# Designing a minibinder for a Chryseobacterium DUF5655 domain-containing protein

Target sequence: METITQHQKQFQYAEAYISDMLMLKNIFLETQHLKKADHSFGLPFLLAKNDREVIAFASLIVNEKEKISFKIYDKNSMTEAEKRNFSSRAERYCRNNQTPNFQDPEQLKSSISSMISWLNTE

Starting binder, 76 residues: MSIEELAELLKKGERKKLRKELKKIVRKNKASFEEVDDLLGEVFKVADKMGGVKVIDTMAFLTNVQFELFEIVKKQ

Modelled complex:
Amino acid sequence: METITQHQKQFQYAEAYISDMLMLKNIFLETQHLKKADHSFGLPFLLAKNDREVIAFASLIVNEKEKISFKIYDKNSMTEAEKRNFSSRAERYCRNNQTPNFQDPEQLKSSISSMISWLNTE
Amino acid sequence: MSIEELAELLKKGERKKLRKELKKIVRKNKASFEEVDDLLGEVFKVADKMGGVKVIDTMAFLTNVQFELFEIVKKQ
């Protein structure tokens, strides 16, 4: 009997770079069925990769209660367990980060607005 | 200093020098609010092409600098 653990995917996790943003915008637009990024795109901070391909990312957002949270956008290639694992990593990244984008909702709103403005002028 | 040189400072993490140079440009040109946003947008776009610049730390820095530059515009 073959063990299941031999067939599980191994994702690479990486921080988001500015050079990733156009690709992440495309993932967002395709998965959300939108033509322009809006504030729910957020401020990306963590990527999940299978081999060299980005299959999901976590992005900081300001939620309906004016509090900092994150959303995960994925290309529907993760299982529920894999999504939970990625979410746990994203949560840990947020807990360990003391910069203003993780602590101050108004600062994060400003960063998201600037990011969206600069990305949508292409 | 050119947009490319400013973006290189951003990539190298020379944030003190970058902040100083941006303030110098805004003061010398008596920049408007729109011109400040355009300046930072161009630096962002060139940094996008260069690669190697992390989003979270960079966006926190750029938005803080944007605020500081707007304060200069208000006082002119």

The site on the target centres on a nonpolar surface formed by Ile18, Met21, Leu43, Met115, Trp118 and Leu119, bordered by polar residues such as Glu15, Asn101 and Ser111. The binder covers it with helix 3, helix 4 and the loop between them.

All structures and binding outcomes here come from computation, and none has been measured. Each variant makes one change to the baseline, meaning the best binder so far, and is compared with it.

## Helix 3 and the start of helix 4

Q: What does K45F, in helix 3, do?

A: Predicted binding is about the same, and Lys45 stays. The lysine hydrogen-bonds to the target's Thr121, whereas phenylalanine rests against the target's Trp118. A polar contact seems to be traded for a nonpolar one of similar worth.

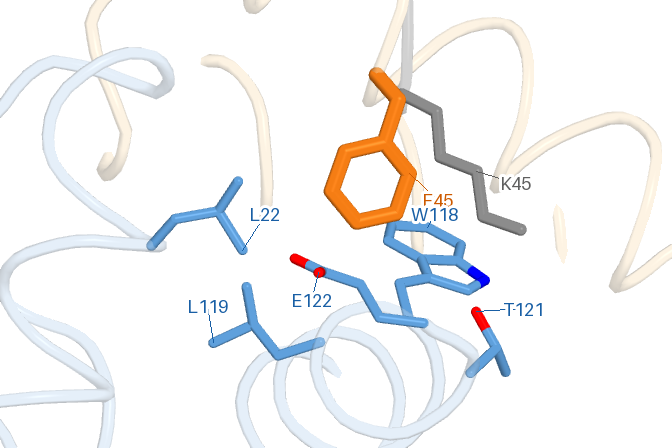
K45F near target Trp118 and Thr121, with the old side chain gray, the new one orange and target residues blue. Each close-up shows one of several predicted models, with close polar atoms joined by dashes; the text follows the consensus of the predictions, so the two can differ.

Q: How does F44E, one position earlier, fare?

A: It is a predicted loss, so Phe44 is kept. The ring lies against the target's Ile18, Met115, Trp118 and Leu119. With glutamate, the model cannot place the binder reliably, probably because burying a charge among these nonpolar side chains is costly.

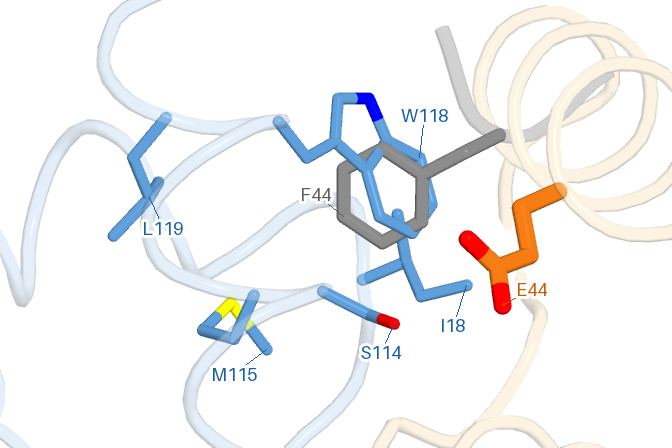
F44E beside target Ile18, Met115, Trp118 and Leu119.

Q: What follows from V55W, at the start of helix 4?

A: The variant is far less likely to bind, by the model, and is dropped. The binder's Val55 forms a backbone hydrogen bond with the target's Ala16 and nestles among its Tyr17, Ile18, Met21 and Leu43. Tryptophan yields no dependable complex, which suggests that this space is too small for its double ring.

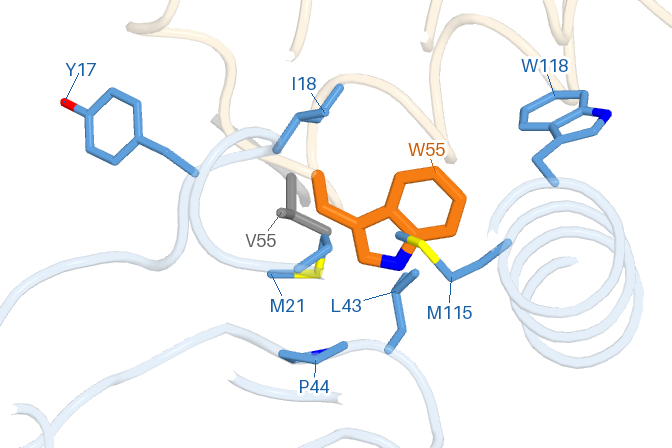
V55W laid onto the baseline's pose, among target Tyr17, Ile18, Met21 and Leu43.

## The polar border

Q: Further along helix 4, what is the effect of A60D?

A: It gives a predicted gain and enters the baseline. Alanine only grazes the target's Asn101 and Gln107. Aspartate hydrogen-bonds to the target's Thr99 and to both the side chain and backbone of its Asn101, and lies against its Pro100. The binder's backbone also gains hydrogen bonds to target Gln107 and Ser111. A carboxylate plausibly suits this rim because it can accept hydrogen bonds, as a methyl group cannot.

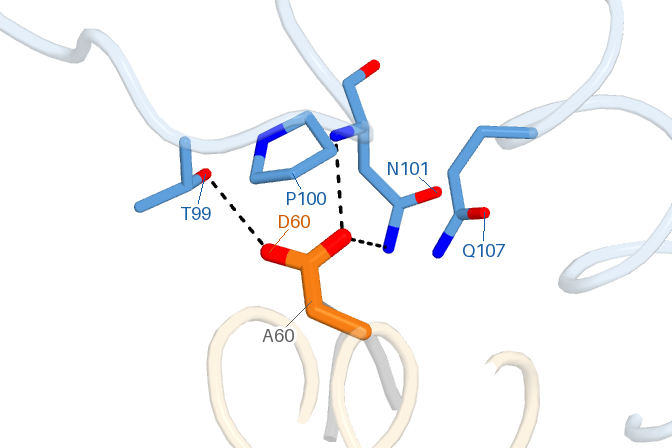
A60D with target Thr99, Pro100, Asn101 and Gln107.

Q: Back in helix 3, how does K45G compare?

A: It is predicted to diminish binding and is set aside. Lysine's hydrogen bonds to the target's Thr121 vanish, glycine scarcely reaches target Trp118, and the binder's Phe44 loses touch with target Leu119. Since phenylalanine is tolerated here, the likely need is for a substantial side chain, whether to make contact or to steady the helix.

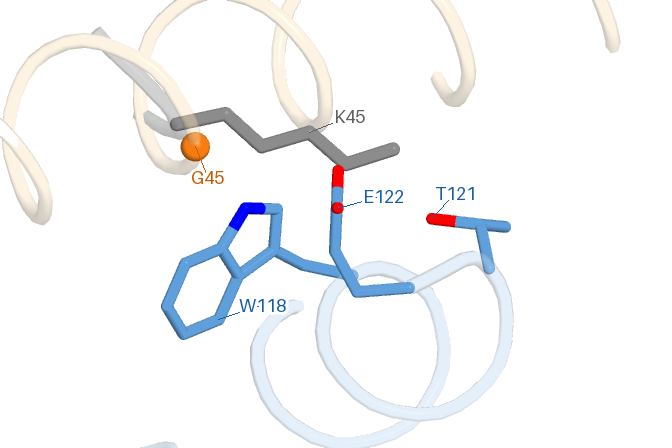
K45G near target Trp118 and Thr121.

## Around the target's Trp118

Q: What happens with L40F, also in helix 3?

A: The result is a large predicted loss, and Leu40 remains. Leucine sits against the target's Trp118, while the phenylalanine variant has no trustworthy docked arrangement. Both side chains are nonpolar, so the trouble is probably the size and flat, rigid shape of the ring.

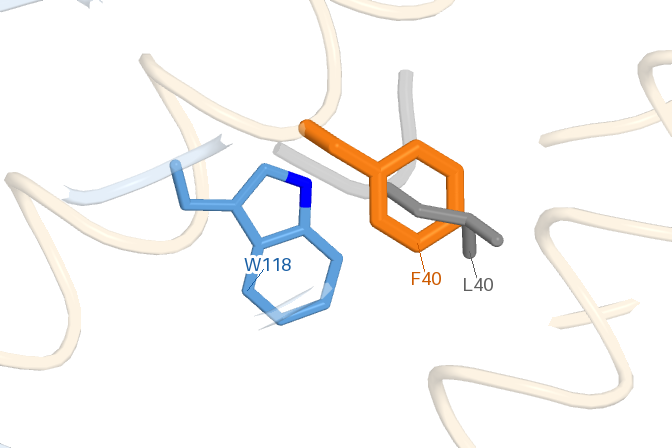
L40F next to target Trp118.

Q: What does M59N do in helix 4?

A: By the model, binding becomes much less likely, and the change is discarded. The binder's Met59 stretches across the target's Leu43, Ser111, Met115 and Trp118. Asparagine leaves the binder's placement uncertain; being short and polar, it presumably cannot fill this largely oily hollow.

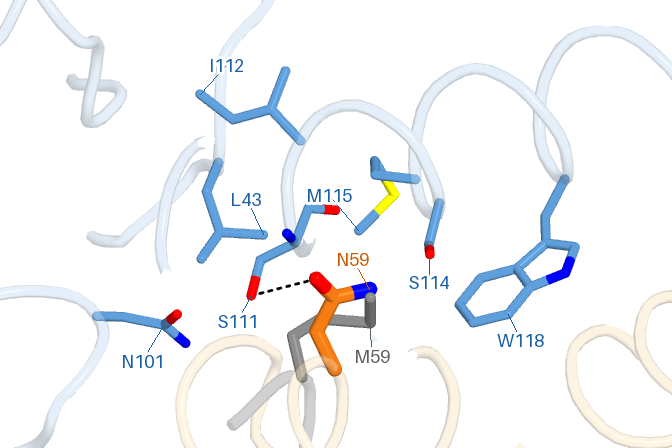
M59N among target Leu43, Ser111, Met115 and Trp118.

Q: And M59F, at the same position?

A: This is a predicted loss too, though a smaller one, so Met59 stays. Phenylalanine keeps the target's Leu43, Ser111 and Met115 as neighbours and adds its Ile18 and Ser114, but gives up its Trp118. The binder's Asp37 and Leu40 also lose that tryptophan. Methionine's flexibility may let it fill the hollow without displacing helix 3.

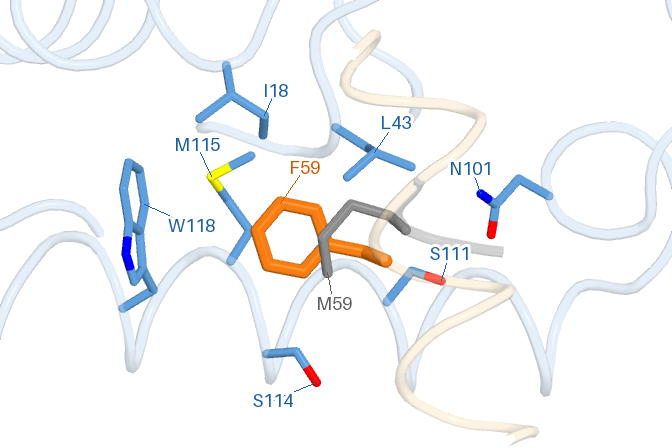
M59F among target Ile18, Leu43, Met115 and Trp118.

## Around the target's Tyr17 and Ile18

Q: Late in helix 3, what comes of D48E?

A: It brings a large predicted gain and is carried forward. Aspartate contacts only the target's Ile18, while glutamate reaches its Leu22 as well. The binder's Lys45 also gains a hydrogen bond to the backbone of target Trp118. The charge is unchanged, so the benefit probably comes from the reach of one extra methylene group.

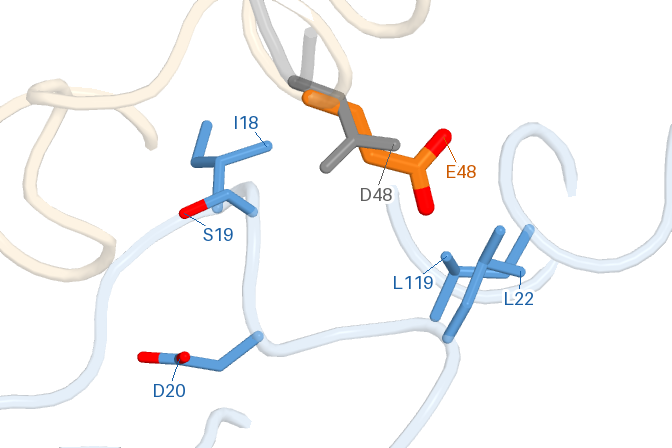
D48E beside target Ile18 and Leu22.

Q: How does the connecting loop respond to K54P?

A: Modelled binding hardly moves, and the baseline stands. The binder's Lys54 lies along the target's Glu15 and Tyr17, forming a salt bridge with the glutamate. Proline keeps only the tyrosine contact. The salt bridge appears to add little, as is common for charge pairs open to water.

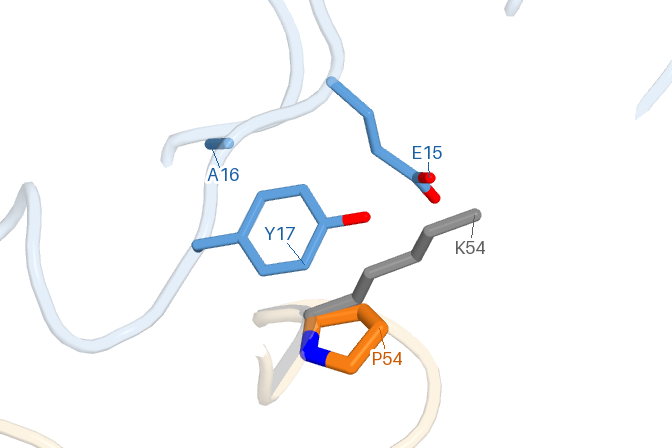
K54P with target Glu15, Ala16 and Tyr17.

Q: What is the outcome of F44M, in helix 3?

A: It is predicted to diminish binding sharply, so Phe44 is retained. Methionine still meets the target's Ile18 and Trp118 but misses its Met115 and Leu119. Despite some new contacts elsewhere, the binder's Asp37, Leu40 and Lys45 all lose interactions with target Trp118. Together with F44E, this suggests that the position needs the broad aromatic ring, beyond simply being nonpolar.

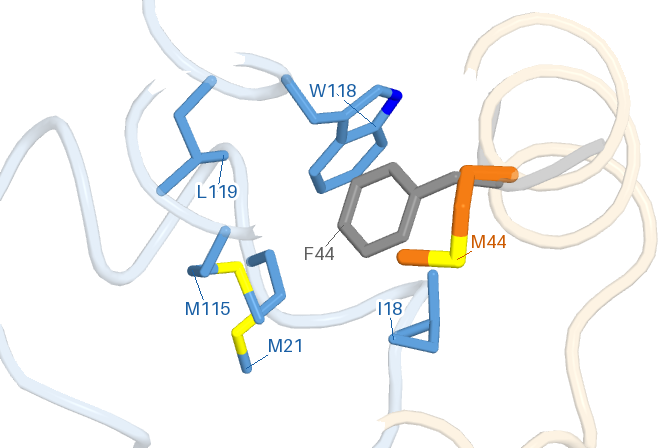
F44M beside target Ile18, Met115, Trp118 and Leu119.

Q: Returning to the loop, what about K54L?

A: There is no clear predicted difference, and Lys54 stays. Leucine lies against the target's Glu15 and Tyr17 as lysine does, but cannot form the salt bridge. This agrees with the proline variant: the positive charge seems dispensable.

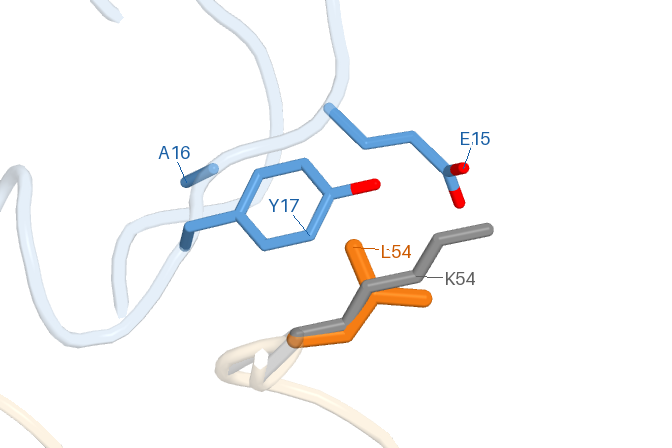
K54L with target Glu15, Ala16 and Tyr17.

## Along the two helices

Q: In helix 4, how does L62V fare?

A: The variant is about as likely to bind as the baseline, by the model, and is not adopted. Valine touches the target's Trp118, as leucine does, although the binder's Met59 loses its own contact with that ring. A smaller branched side chain seems adequate here.

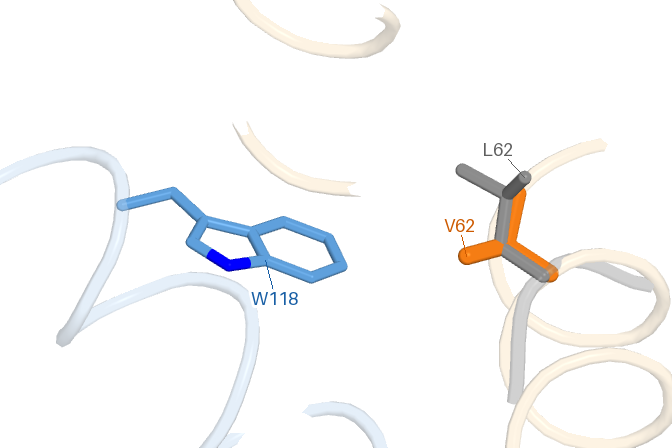
L62V next to target Trp118.

Q: What does A47L, in helix 3, do?

A: It is predicted to boost binding and joins the baseline. Alanine only brushes the target's Ile18, and leucine makes similarly faint contact with its Ile18 and Ser19. Meanwhile, the binder's Asp60 loses its hydrogen bonds to target Thr99 and Asn101. The contacts do not explain this gain.

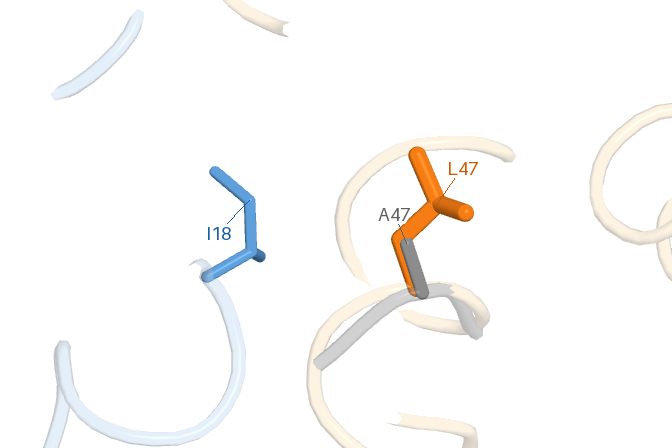
A47L near target Ile18.

Q: What is the effect of D60E, in helix 4?

A: Predicted binding holds level, so Asp60 remains. In this baseline, aspartate rests on the target's Pro100 and hydrogen-bonds to its Gln107. Glutamate keeps only the proline contact, while nearby binder residues gain some contacts and lose others. Either acid appears acceptable, with no single hydrogen bond being essential.

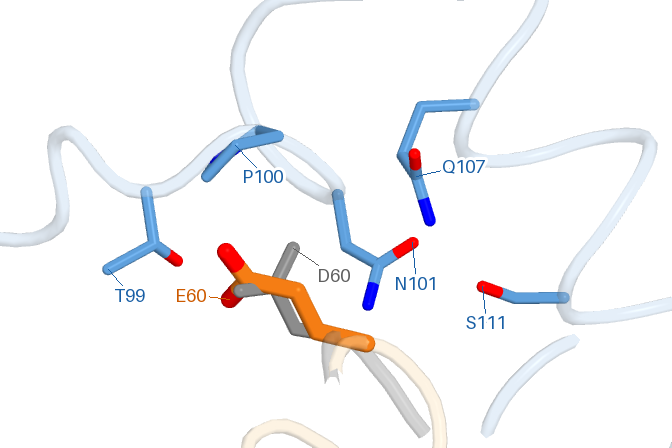
D60E with target Pro100, Asn101 and Gln107.

Q: With Leu47 now in the binder, what does E48D do?

A: Restoring aspartate is a predicted loss, and Glu48 is kept. Glutamate lies against the target's Ile18 and Leu22, which the shorter side chain only skims. The binder's Asp60 recovers its hydrogen bonds to target Thr99 and Asn101, but these apparently do not compensate. Reach at position 48 again seems to matter.

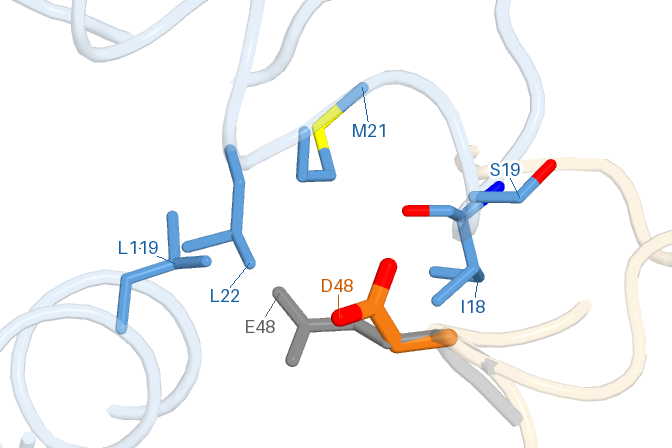
E48D beside target Ile18, Ser19 and Leu22.

Q: How does E48I compare?

A: It comes out roughly even in predicted binding, leaving the baseline as it is. Isoleucine exchanges the target's Ile18 for its Met21 and keeps its Leu22. Glutamate and isoleucine both make firm contact with that leucine while aspartate does not, so packing there probably counts for more than charge.

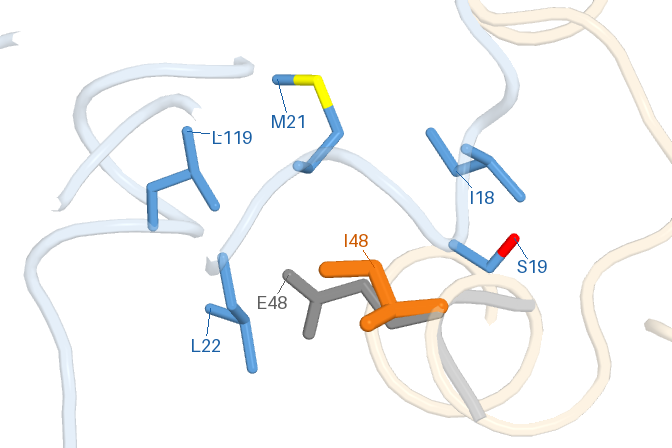
E48I beside target Ile18, Met21 and Leu22.

## The whole interface

The best design carries A60D, D48E and A47L. It shows a large predicted gain over the starting binder, and its interface is modelled with confidence.

Final sequence: MSIEELAELLKKGERKKLRKELKKIVRKNKASFEEVDDLLGEVFKVLEKMGGVKVIDTMDFLTNVQFELFEIVKKQ

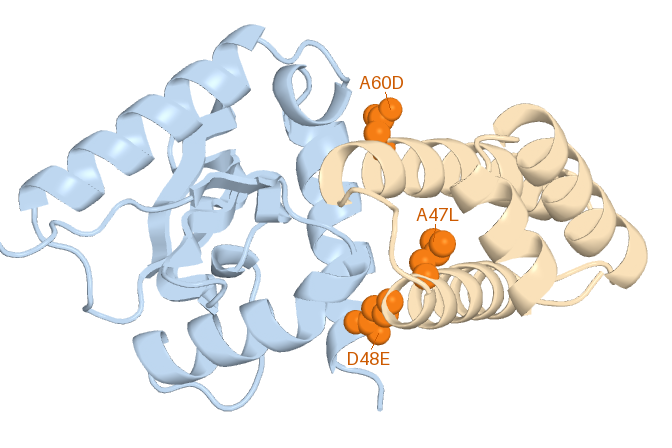
The final complex, with the target pale blue, the binder pale orange and the changed side chains Leu47, Glu48 and Asp60 as orange spheres.

The predictions favor a closely fitted nonpolar core built on four binder positions. These are leucine at 40 against the target's Trp118, phenylalanine at 44 spanning its Ile18, Met115, Trp118 and Leu119, a compact valine at 55 beside its Ala16, and a flexible methionine at 59 between its Leu43 and Trp118.

Around that core, they favor a side chain at binder position 48 that reaches the target's Leu22, such as glutamate or isoleucine, and an acidic residue at 60 facing the target's Pro100. Leucine at binder position 47 is also preferred, for reasons that remain unclear. Other binder positions allow more choice: lysine or phenylalanine at 45, lysine, proline or leucine at 54, and leucine or valine at 62.

The changes to avoid, by the model, are charged or polar replacements at 44 and 59, bulky rings at 40, 55 and 59, methionine in place of the ring at 44, glycine at 45 and the short aspartate at 48. In the core, even nonpolar replacements bring predicted losses, so this target appears to want a matching shape as well as matching chemistry.